# Nanobody design against an archaeal Roadblock/LAMTOR2 domain protein

The target is a Roadblock/LAMTOR2 domain-containing protein from a Thermoproteota archaeon; the sequence used may be one domain of it. Its binding site spans helices, strands and loops, combining acidic residues with a hydrophobic surface near the C-terminal tail. All structures and effects on binding described here are computed, and none is measured.

Target sequence: MFREVSLSERLERLLKLLTNDCPNVEAAALVSTDGLIMASALNGDADEDKVAAMSAALLSVAEKIGRELGRGDFEAAIVRGSEGLAIVTPVDSEALLVVLAGKRSRLGLILYEMKHVSNMLKQELKGVQPL

Starting nanobody (VHH), 118 residues: QVQLVETGGGLVQAGGSLRLSCATSGFTVSSARSGWYRQAPGKERELVASILRGGKTYYADSVKGRFTISRDNAKNTISLEMNSLKPDDTAVYYCNILIFGRGVEENWGQGTQVTVSS

In silico complex, binder last:
């Protein structure tokens, strides 16, 4: 088929790089900063709308912490729980990349791959493209 | 139904100015990410300028300082003011919007030709 693939499908394909190629990544989602699911790749029963809303709420608090406590611009928020990780990183000023990963996850590897996927997502969203 | 209609293209001499307009309907223009893209013959479509839902604007390096994107919420229009035009600006110009919601909705206009003569 020579027809162009939809934006939603292209975004989903990029998210699948995380769920397919990163060990222990259970879900990846693209979320607007106002808490709406834009695209997702889920390997389990994660509630997309809950993931989106909670990620936006976490961003709000994390940005305030960074600003008010002199830590600079938001780069990541990480929740480490007994059952795994939830990780939120920016894609651009209006969009977030969210990953849920299981126990024994290698945080550094996941963050590295999230940065690469985030850059590709930003390109597809036609947002600001700083290096 | 989301619709985008570009107007304002045409032939202009180098150094001249044009104002492109994108009339929008079927959505609230302030709630979408919008942009202008261009495609010259034999080249890939490239971003010229974008305006985010919050109003922040971004420009390709090749047009920075010469082009201005704006949004008029009352008229539901997105505009591109083009000054100091160069022959290299010759292209079909497209209006684009992204509506953020459950799934991202992308829409394109049909394009308007801009031709800059020496």
């Amino acid at each position: 088929m020579f027809r162009e693939v939809s934006l939603s499908e292209r975004l989903e394909r990029l998210l699948k790089l995380l769920t397919n190629d990163c060990p222990n990544v259970e879900a990846a989602a693209l979320v607007s900063t106002d808490g709406l699911i834009m695209a997702s790749a889920l390997n389990g029963d994660a509630d997309e709308d809950k993931v989106a809303a909670m990620s936006a709420a976490l961003l709000s608090v994390a940005e305030k912490i960074g600003r008010e406590l002199g830590r600079g611009d938001f780069e990541a928020a990480i929740v480490r729980g007994s059952e795994g990780l939830a990780i939120v990183t920016p894609v651009d000023s209006e969009a977030l990349l969210v990953v849920l990963a299981g126990k024994r996850s290698r945080l550094g590897l996941i963050l590295y791959e999230m940065k690469h996927v985030s850059n590709m997502l930003k390109q597809e969203l036609k947002g600001v493209q700083p290096l | 139904q989301v619709q985008l209609v570009e107007t304002g293209g045409g032939l202009v001499q180098a150094g001249g100015s044009l104002r492109l307009s994108c009339a929008t309907s079927g959505f609230t223009v302030s709630s979408a990410r919008s942009g202008w893209y261009r495609q010259a013959p034999g080249k890939e479509r490239e971003l010229v300028a974008s305006i985010l839902r919050g109003g922040k604007t971004y420009y390709a390096d090749s047009v920075k300082g010469r082009f201005t994107i704006s949004r008029d919420n009352a008229k539901n229009t997105i505009s591109l003011e083009m000054n100091s035009l160069k022959p290299d600006d010759t292209a079909v110009y497209y209006c684009n919007i992204l509506i953020f919601g459950r799934g991202v909705e992308e829409n394109w206009g049909q394009g308007t030709q801009v031709t800059v003569s020496s």

Numbering runs sequentially along each chain and follows no antibody scheme. Initially, binder R33 in CDR1 and R53 in CDR2 face the target's acidic patch of D34, D92 and E94, while CDR3 lies against target L7, L11, I37, M38 and L125. Each trial alters the baseline, meaning the best design so far. All changes are in the binder.

## The acidic patch and adjoining hydrophobic surface

Trial 1 combines L98F and G101S in CDR3, and the modelled interface deteriorates. Phenylalanine keeps leucine's contacts with target L7 and L125, and serine, like glycine, only grazes target I37 and M38. However, the binder shifts, and its G54 loses a backbone hydrogen bond to target E94. Added bulk at either position may be responsible.

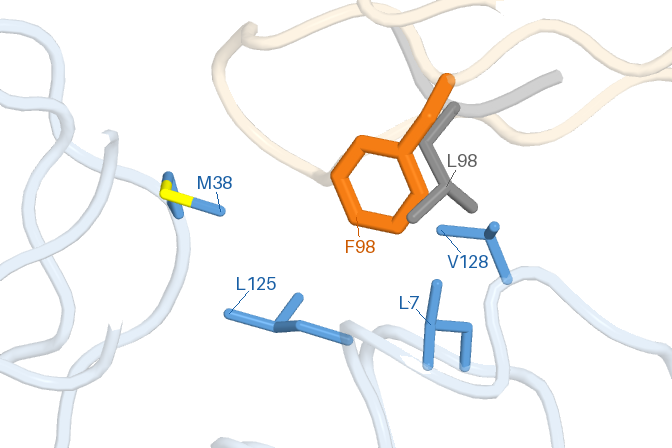
L98F near target L7, M38, L125 and V128, with the old side chain gray, the new one orange and target residues blue. These views use one predicted model apiece and draw its polar contacts as dashes; some don't hold up in repeat predictions, and the text doesn't count them.

With R33N and F100L in trial 2, the modelled interface deteriorates sharply. In the baseline, R33 forms salt bridges with target D92 and E94 and hydrogen-bonds to the L125 backbone, while F100 in CDR3 rests on target M38. Asparagine lacks arginine's charge and reach, and leucine lacks the flat ring. The variant has no reliable placement, so its contacts cannot be read.

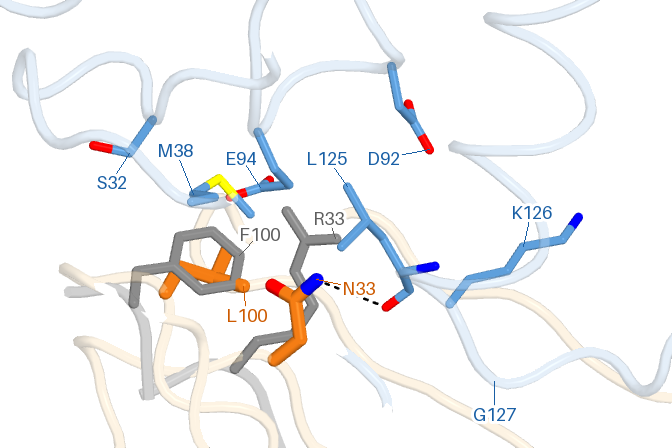
R33N and F100L, with target residues including M38, D92, E94 and L125.

Trial 3 tests R33L and F100T, and the deterioration is again large. Leucine cannot pair with the target's carboxylates, and threonine offers M38 little hydrophobic surface. The binding arrangement is again uncertain, and neither trial separates position 33 from position 100.

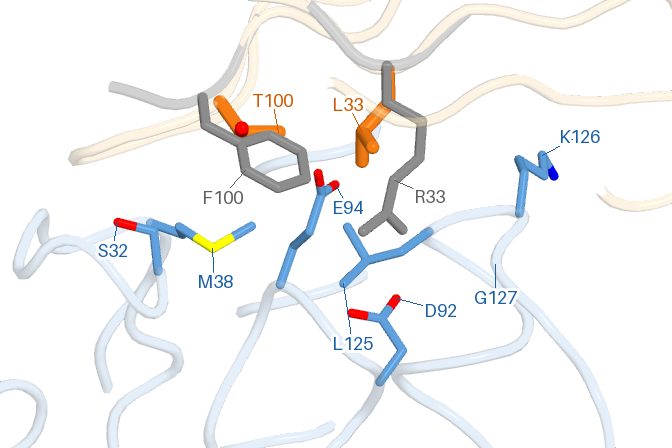
R33L and F100T laid onto the earlier design's pose, with target M38, D92, E94 and L125.

R53T and G101S, in trial 4, make the modelled interface deteriorate severely. R53 normally lies against target E94, bonds to it through the backbone, and pairs its charge with D34 and E94. Short, neutral threonine cannot supply that pairing. This plausibly explains why no dependable pose emerges, although serine at the lightly contacting position 101 may contribute.

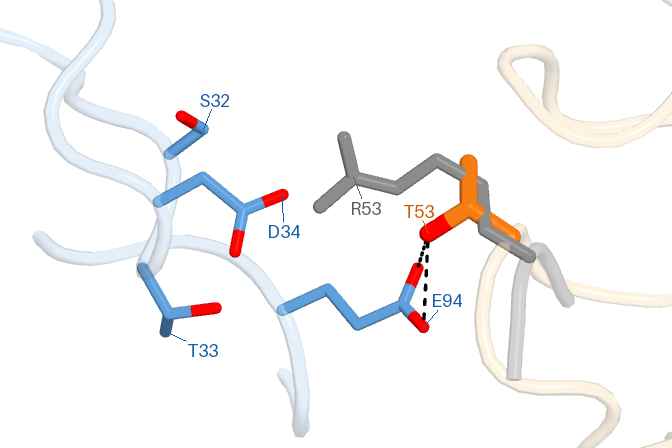
R53T beside target S32, T33, D34 and E94.

Trial 5 pairs R33L with V104T, and the modelled interface deteriorates greatly. V104 in CDR3 sits among target L7, L11 and M38, with a backbone hydrogen bond to M38. Threonine has a similar shape but brings a hydroxyl to this nonpolar surface. The charge at position 33 is also gone, so either change could explain why the complex cannot be placed with confidence.

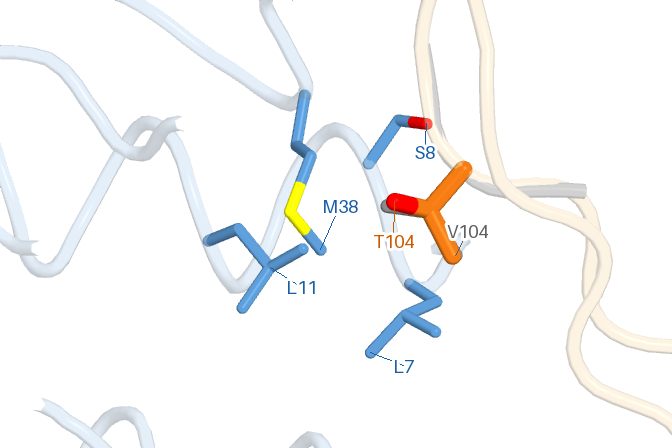
V104T laid onto the earlier design's pose, with target L7, S8, L11 and M38.

## CDR1, CDR2 and the edges of the site

T28P in CDR1 is the only change in trial 6, and the modelled interface improves. Neither threonine nor proline touches the target consistently, although binder E106 gains a hydrogen bond to the backbone of target L7. Proline restricts backbone motion and may steady the loop, but the contacts offer no direct explanation. T28P enters the baseline.

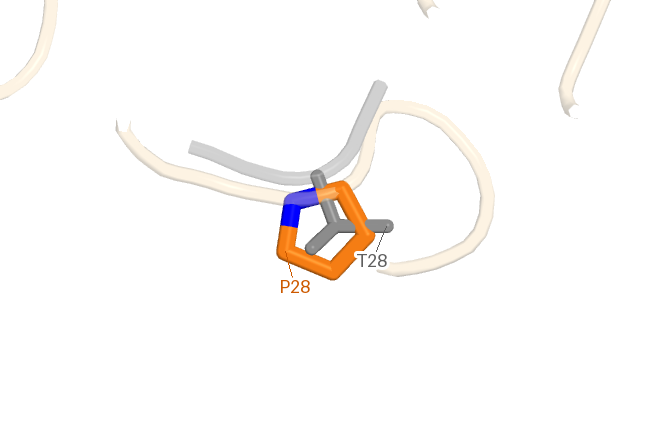
T28P, with no target residue close enough to be drawn.

Trial 7 introduces L52Y in CDR2 and leaves the modelled interface essentially unchanged. Tyrosine lies against target E94 as leucine does. Binder F100 gains contact with E94, but G54 loses its backbone bond to that residue and binder Y58 leaves target K126. These effects may cancel, and the baseline keeps leucine.

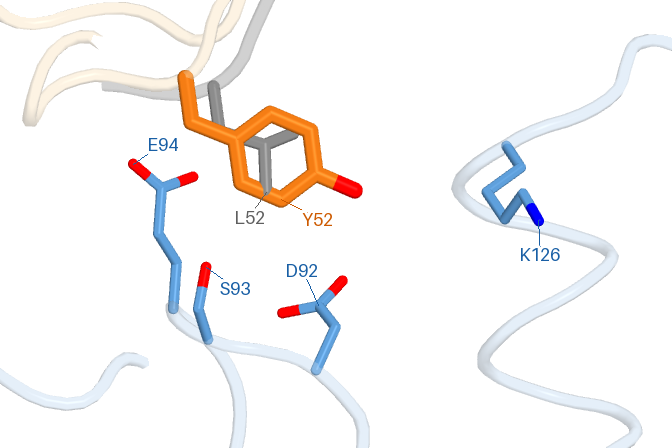
L52Y with target D92, S93, E94 and K126.

Under V104F and E106D in trial 8, the modelled interface deteriorates markedly. In this baseline, V104 contacts target L7 and M38 and makes a backbone hydrogen bond to S8. Phenylalanine also reaches L11 but loses the S8 bond. At position 106 in CDR3, the shorter aspartate still touches target L7 but no longer bonds to its backbone. The ring may be too bulky here, though its effect cannot be separated from the aspartate's.

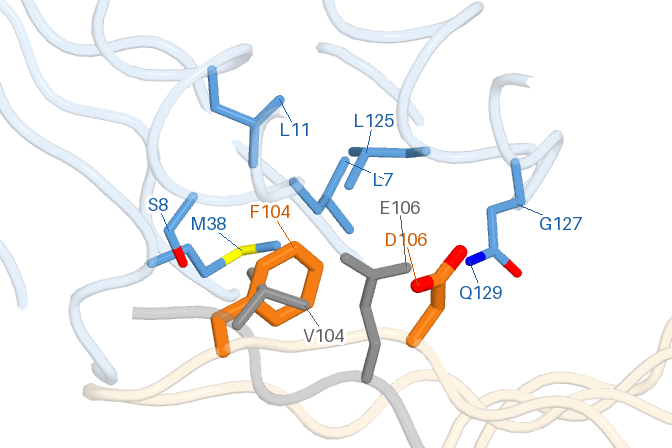
V104F and E106D, with target residues including L7, S8, L11 and M38.

Trial 9 makes K56D in CDR2 and R102G in CDR3, and the modelled interface improves. Whereas lysine only brushes target S93, aspartate hydrogen-bonds to it. Glycine gives up arginine's salt bridges with target E48 and D49 and instead bonds backbone to backbone with I37. Binder F100 gains contact with target L36 and E94, and R33 settles against E94, although the G54 bond disappears. A more pliable CDR3 may fit the target more closely, but the credit belongs to the pair. Both changes are carried forward.

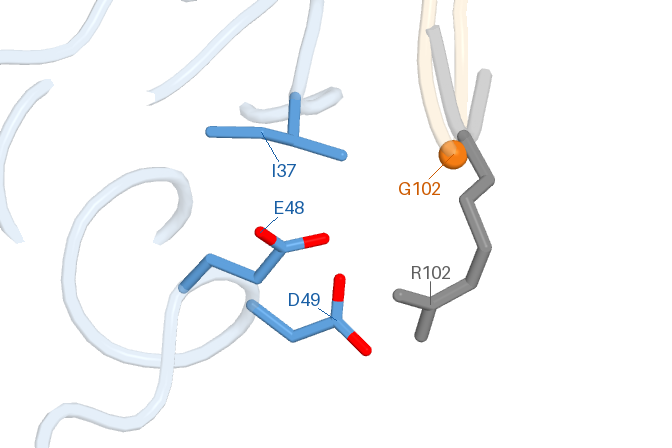
R102G with target I37, E48 and D49.

## CDR3 along I37 and the surrounding contacts

With F100I alone in trial 10, the modelled interface deteriorates. Phenylalanine spans target L36, M38 and E94, whereas isoleucine reaches only L36 and M38. Binder R33 and R53 no longer lie against E94, and R33 loses its salt bridge to it. Gains at binder G54 and V104 do not compensate. The ring probably helps join the hydrophobic and charged parts of the interface, consistent with the earlier leucine and threonine variants.

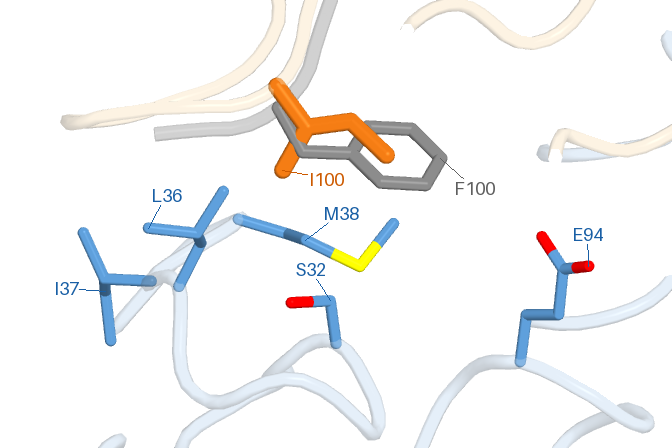
F100I with target S32, L36, I37, M38 and E94.

G101T and G103S in trial 11 produce a large deterioration of the modelled interface. Each glycine hydrogen-bonds to the backbone of target I37, which the replacements merely skim. Binder R33 and F100 also lose contacts with target E94, although G54 regains its bond. Glycine allows close approach and unusual backbone angles, and this turn may need one or both properties.

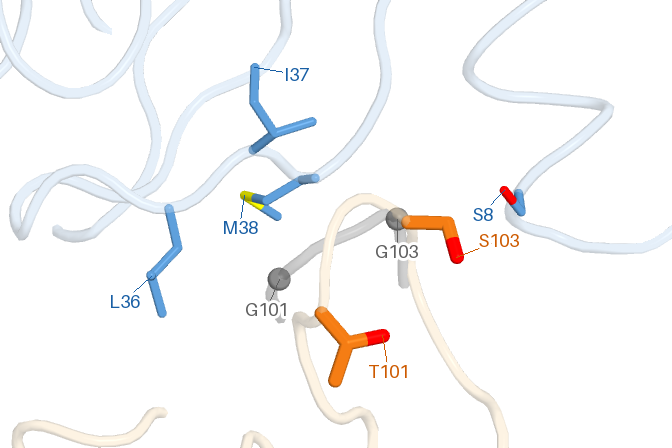
G103S and G101T beside target S8, L36, I37 and M38.

Trial 12 combines L52Y with E106A, and the modelled interface improves. Tyrosine now covers target D92 as well as E94. Alanine gives up glutamate's contacts with target L7 and lies just within reach of V128. Binder V104 gains target L11 but loses its backbone bond to M38, and L98 leaves L7. Since L52Y alone is neutral in trial 7, the benefit may come from alanine or from tyrosine in its altered surroundings. Both join the baseline.

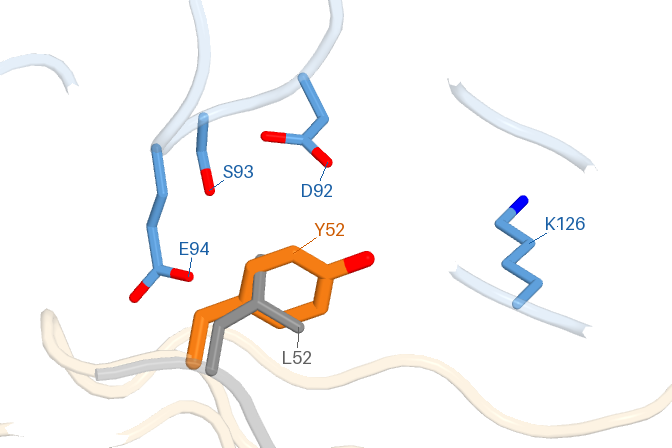
L52Y with target D92, S93, E94 and K126.

The modelled interface deteriorates sharply with Y58T and G103P in trial 13. Threonine in CDR2 loses the contact that tyrosine makes with target K126. Proline has no amide hydrogen and constrains the turn, and the bond from position 103 to target I37 disappears. The binder moves, G101 also loses I37, and V104 loses target S8 and L11. This suggests a disrupted CDR3, possibly compounded by the missing tyrosine.

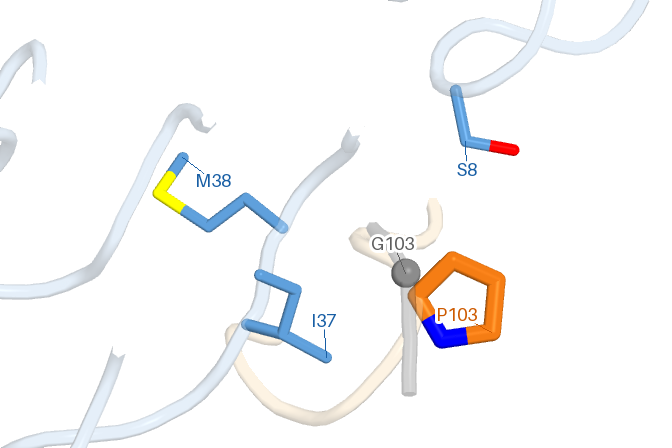
G103P beside target S8, I37 and M38.

## CDR2 and the target's C-terminal region

Trial 14 tests Y52D and L98I, and the modelled interface deteriorates substantially. Aspartate hydrogen-bonds to target S93, but gives up D92 and puts a negative charge beside E94, where repulsion is likely. Leucine at position 98 rests on target V128 in this baseline, whereas isoleucine makes only glancing contact with L125. Binder Y58 loses target K126, and G101 and G102 lose their bonds to I37, although V104 recovers its bond to M38. Either change could drive the result.

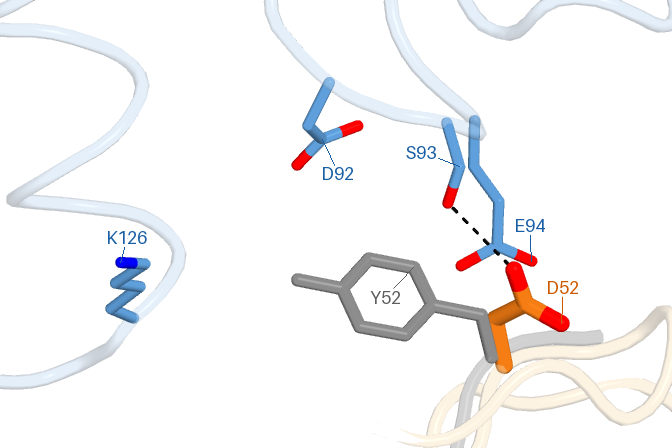
Y52D with target D92, S93, E94 and K126.

Y58T and F100Q in trial 15 bring a severe deterioration. They remove the ring lying on target K126 and the ring spanning L36, M38 and E94. Polar glutamine is a poor chemical match for L36 and M38, but no trustworthy pose is available to show which loss matters more.

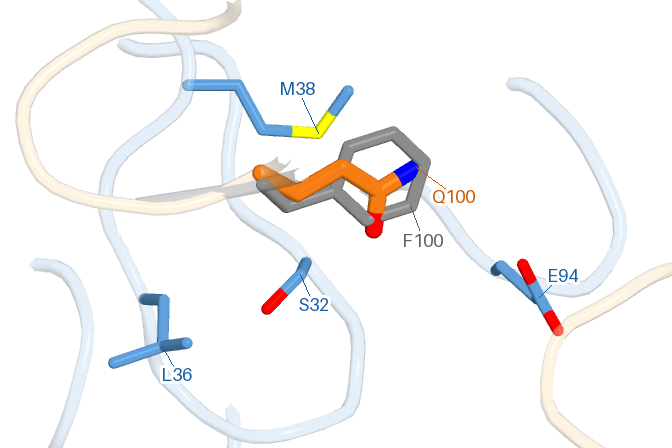
F100Q with target S32, L36, M38 and E94.

L98A, alone in trial 16, causes the modelled interface to deteriorate greatly. Alanine removes most of the side chain that meets target V128, and the binder no longer has a well-defined placement. Leucine probably fills a hydrophobic space that supports the base of CDR3. The phenylalanine and isoleucine variants fit a preference for its shape, though each carries another change.

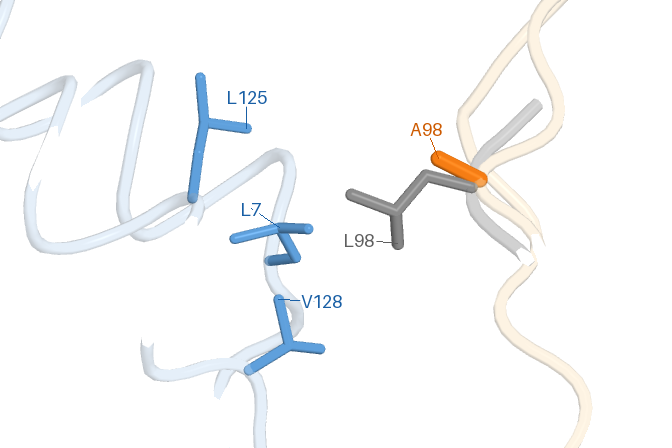
L98A laid onto the earlier design's pose, with target L7, L125 and V128.

In trial 17, Y58D and G101D are introduced, and the modelled interface deteriorates. D58 exchanges tyrosine's packing against target K126 for a salt bridge, while D101 loses glycine's backbone bond to target I37. The new charge pair evidently does not offset the combined losses, and the baseline stands.

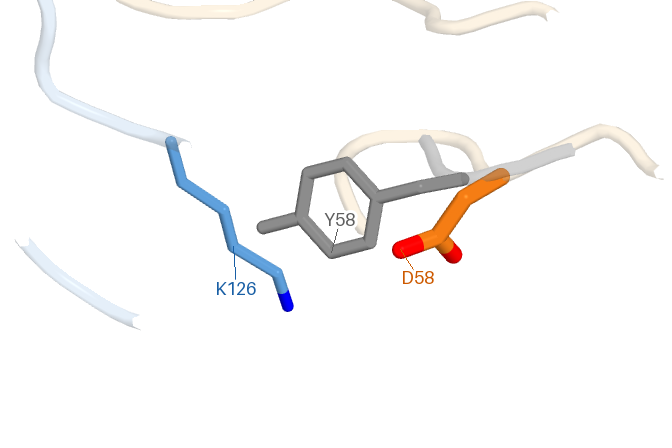
Y58D beside target K126.

## The resulting complex

The best design is that of trial 12, carrying T28P, L52Y, K56D, R102G and E106A. Its modelled interface is confidently predicted and greatly improved over the start.

Final sequence: QVQLVETGGGLVQAGGSLRLSCATSGFPVSSARSGWYRQAPGKERELVASIYRGGDTYYADSVKGRFTISRDNAKNTISLEMNSLKPDDTAVYYCNILIFGGGVEANWGQGTQVTVSS

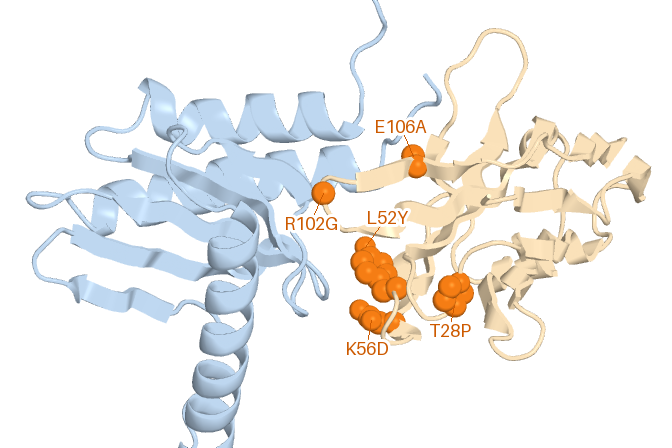
The final complex, with the target pale blue, the binder pale orange and side chains that differ from the start as orange spheres.

## What the target wants from a binder

The predictions favor long, positive side chains at binder positions 33 and 53, facing target D34, D92 and E94. Beside them, position 52 accepts leucine or tyrosine, and D56 can hydrogen-bond to target S93. Proline is favored at position 28, away from the interface.

In CDR3, single changes most clearly support leucine at 98, against target V128, and phenylalanine at 100, across L36, M38 and E94. Paired changes suggest glycines at 101 to 103 to follow the I37 backbone, and a compact hydrophobic residue at 104 for L7, L11 and M38. Position 106 accommodates alanine. Binder Y58 and the framework residues Y37, R45, L47 and W108 engage the target's tail from K126 to P130, though the framework positions remain untested.

The predictions argue against removing the arginines at 33 and 53, shrinking L98, replacing the rings at 58 and 100, adding side chains at 101 or 103, enlarging V104, or placing an acid at 52 beside target E94. Salt bridges alone are a poor guide: the modelled interface improves in a variant that gives up those of R102 and deteriorates in one that gains a bridge at position 58.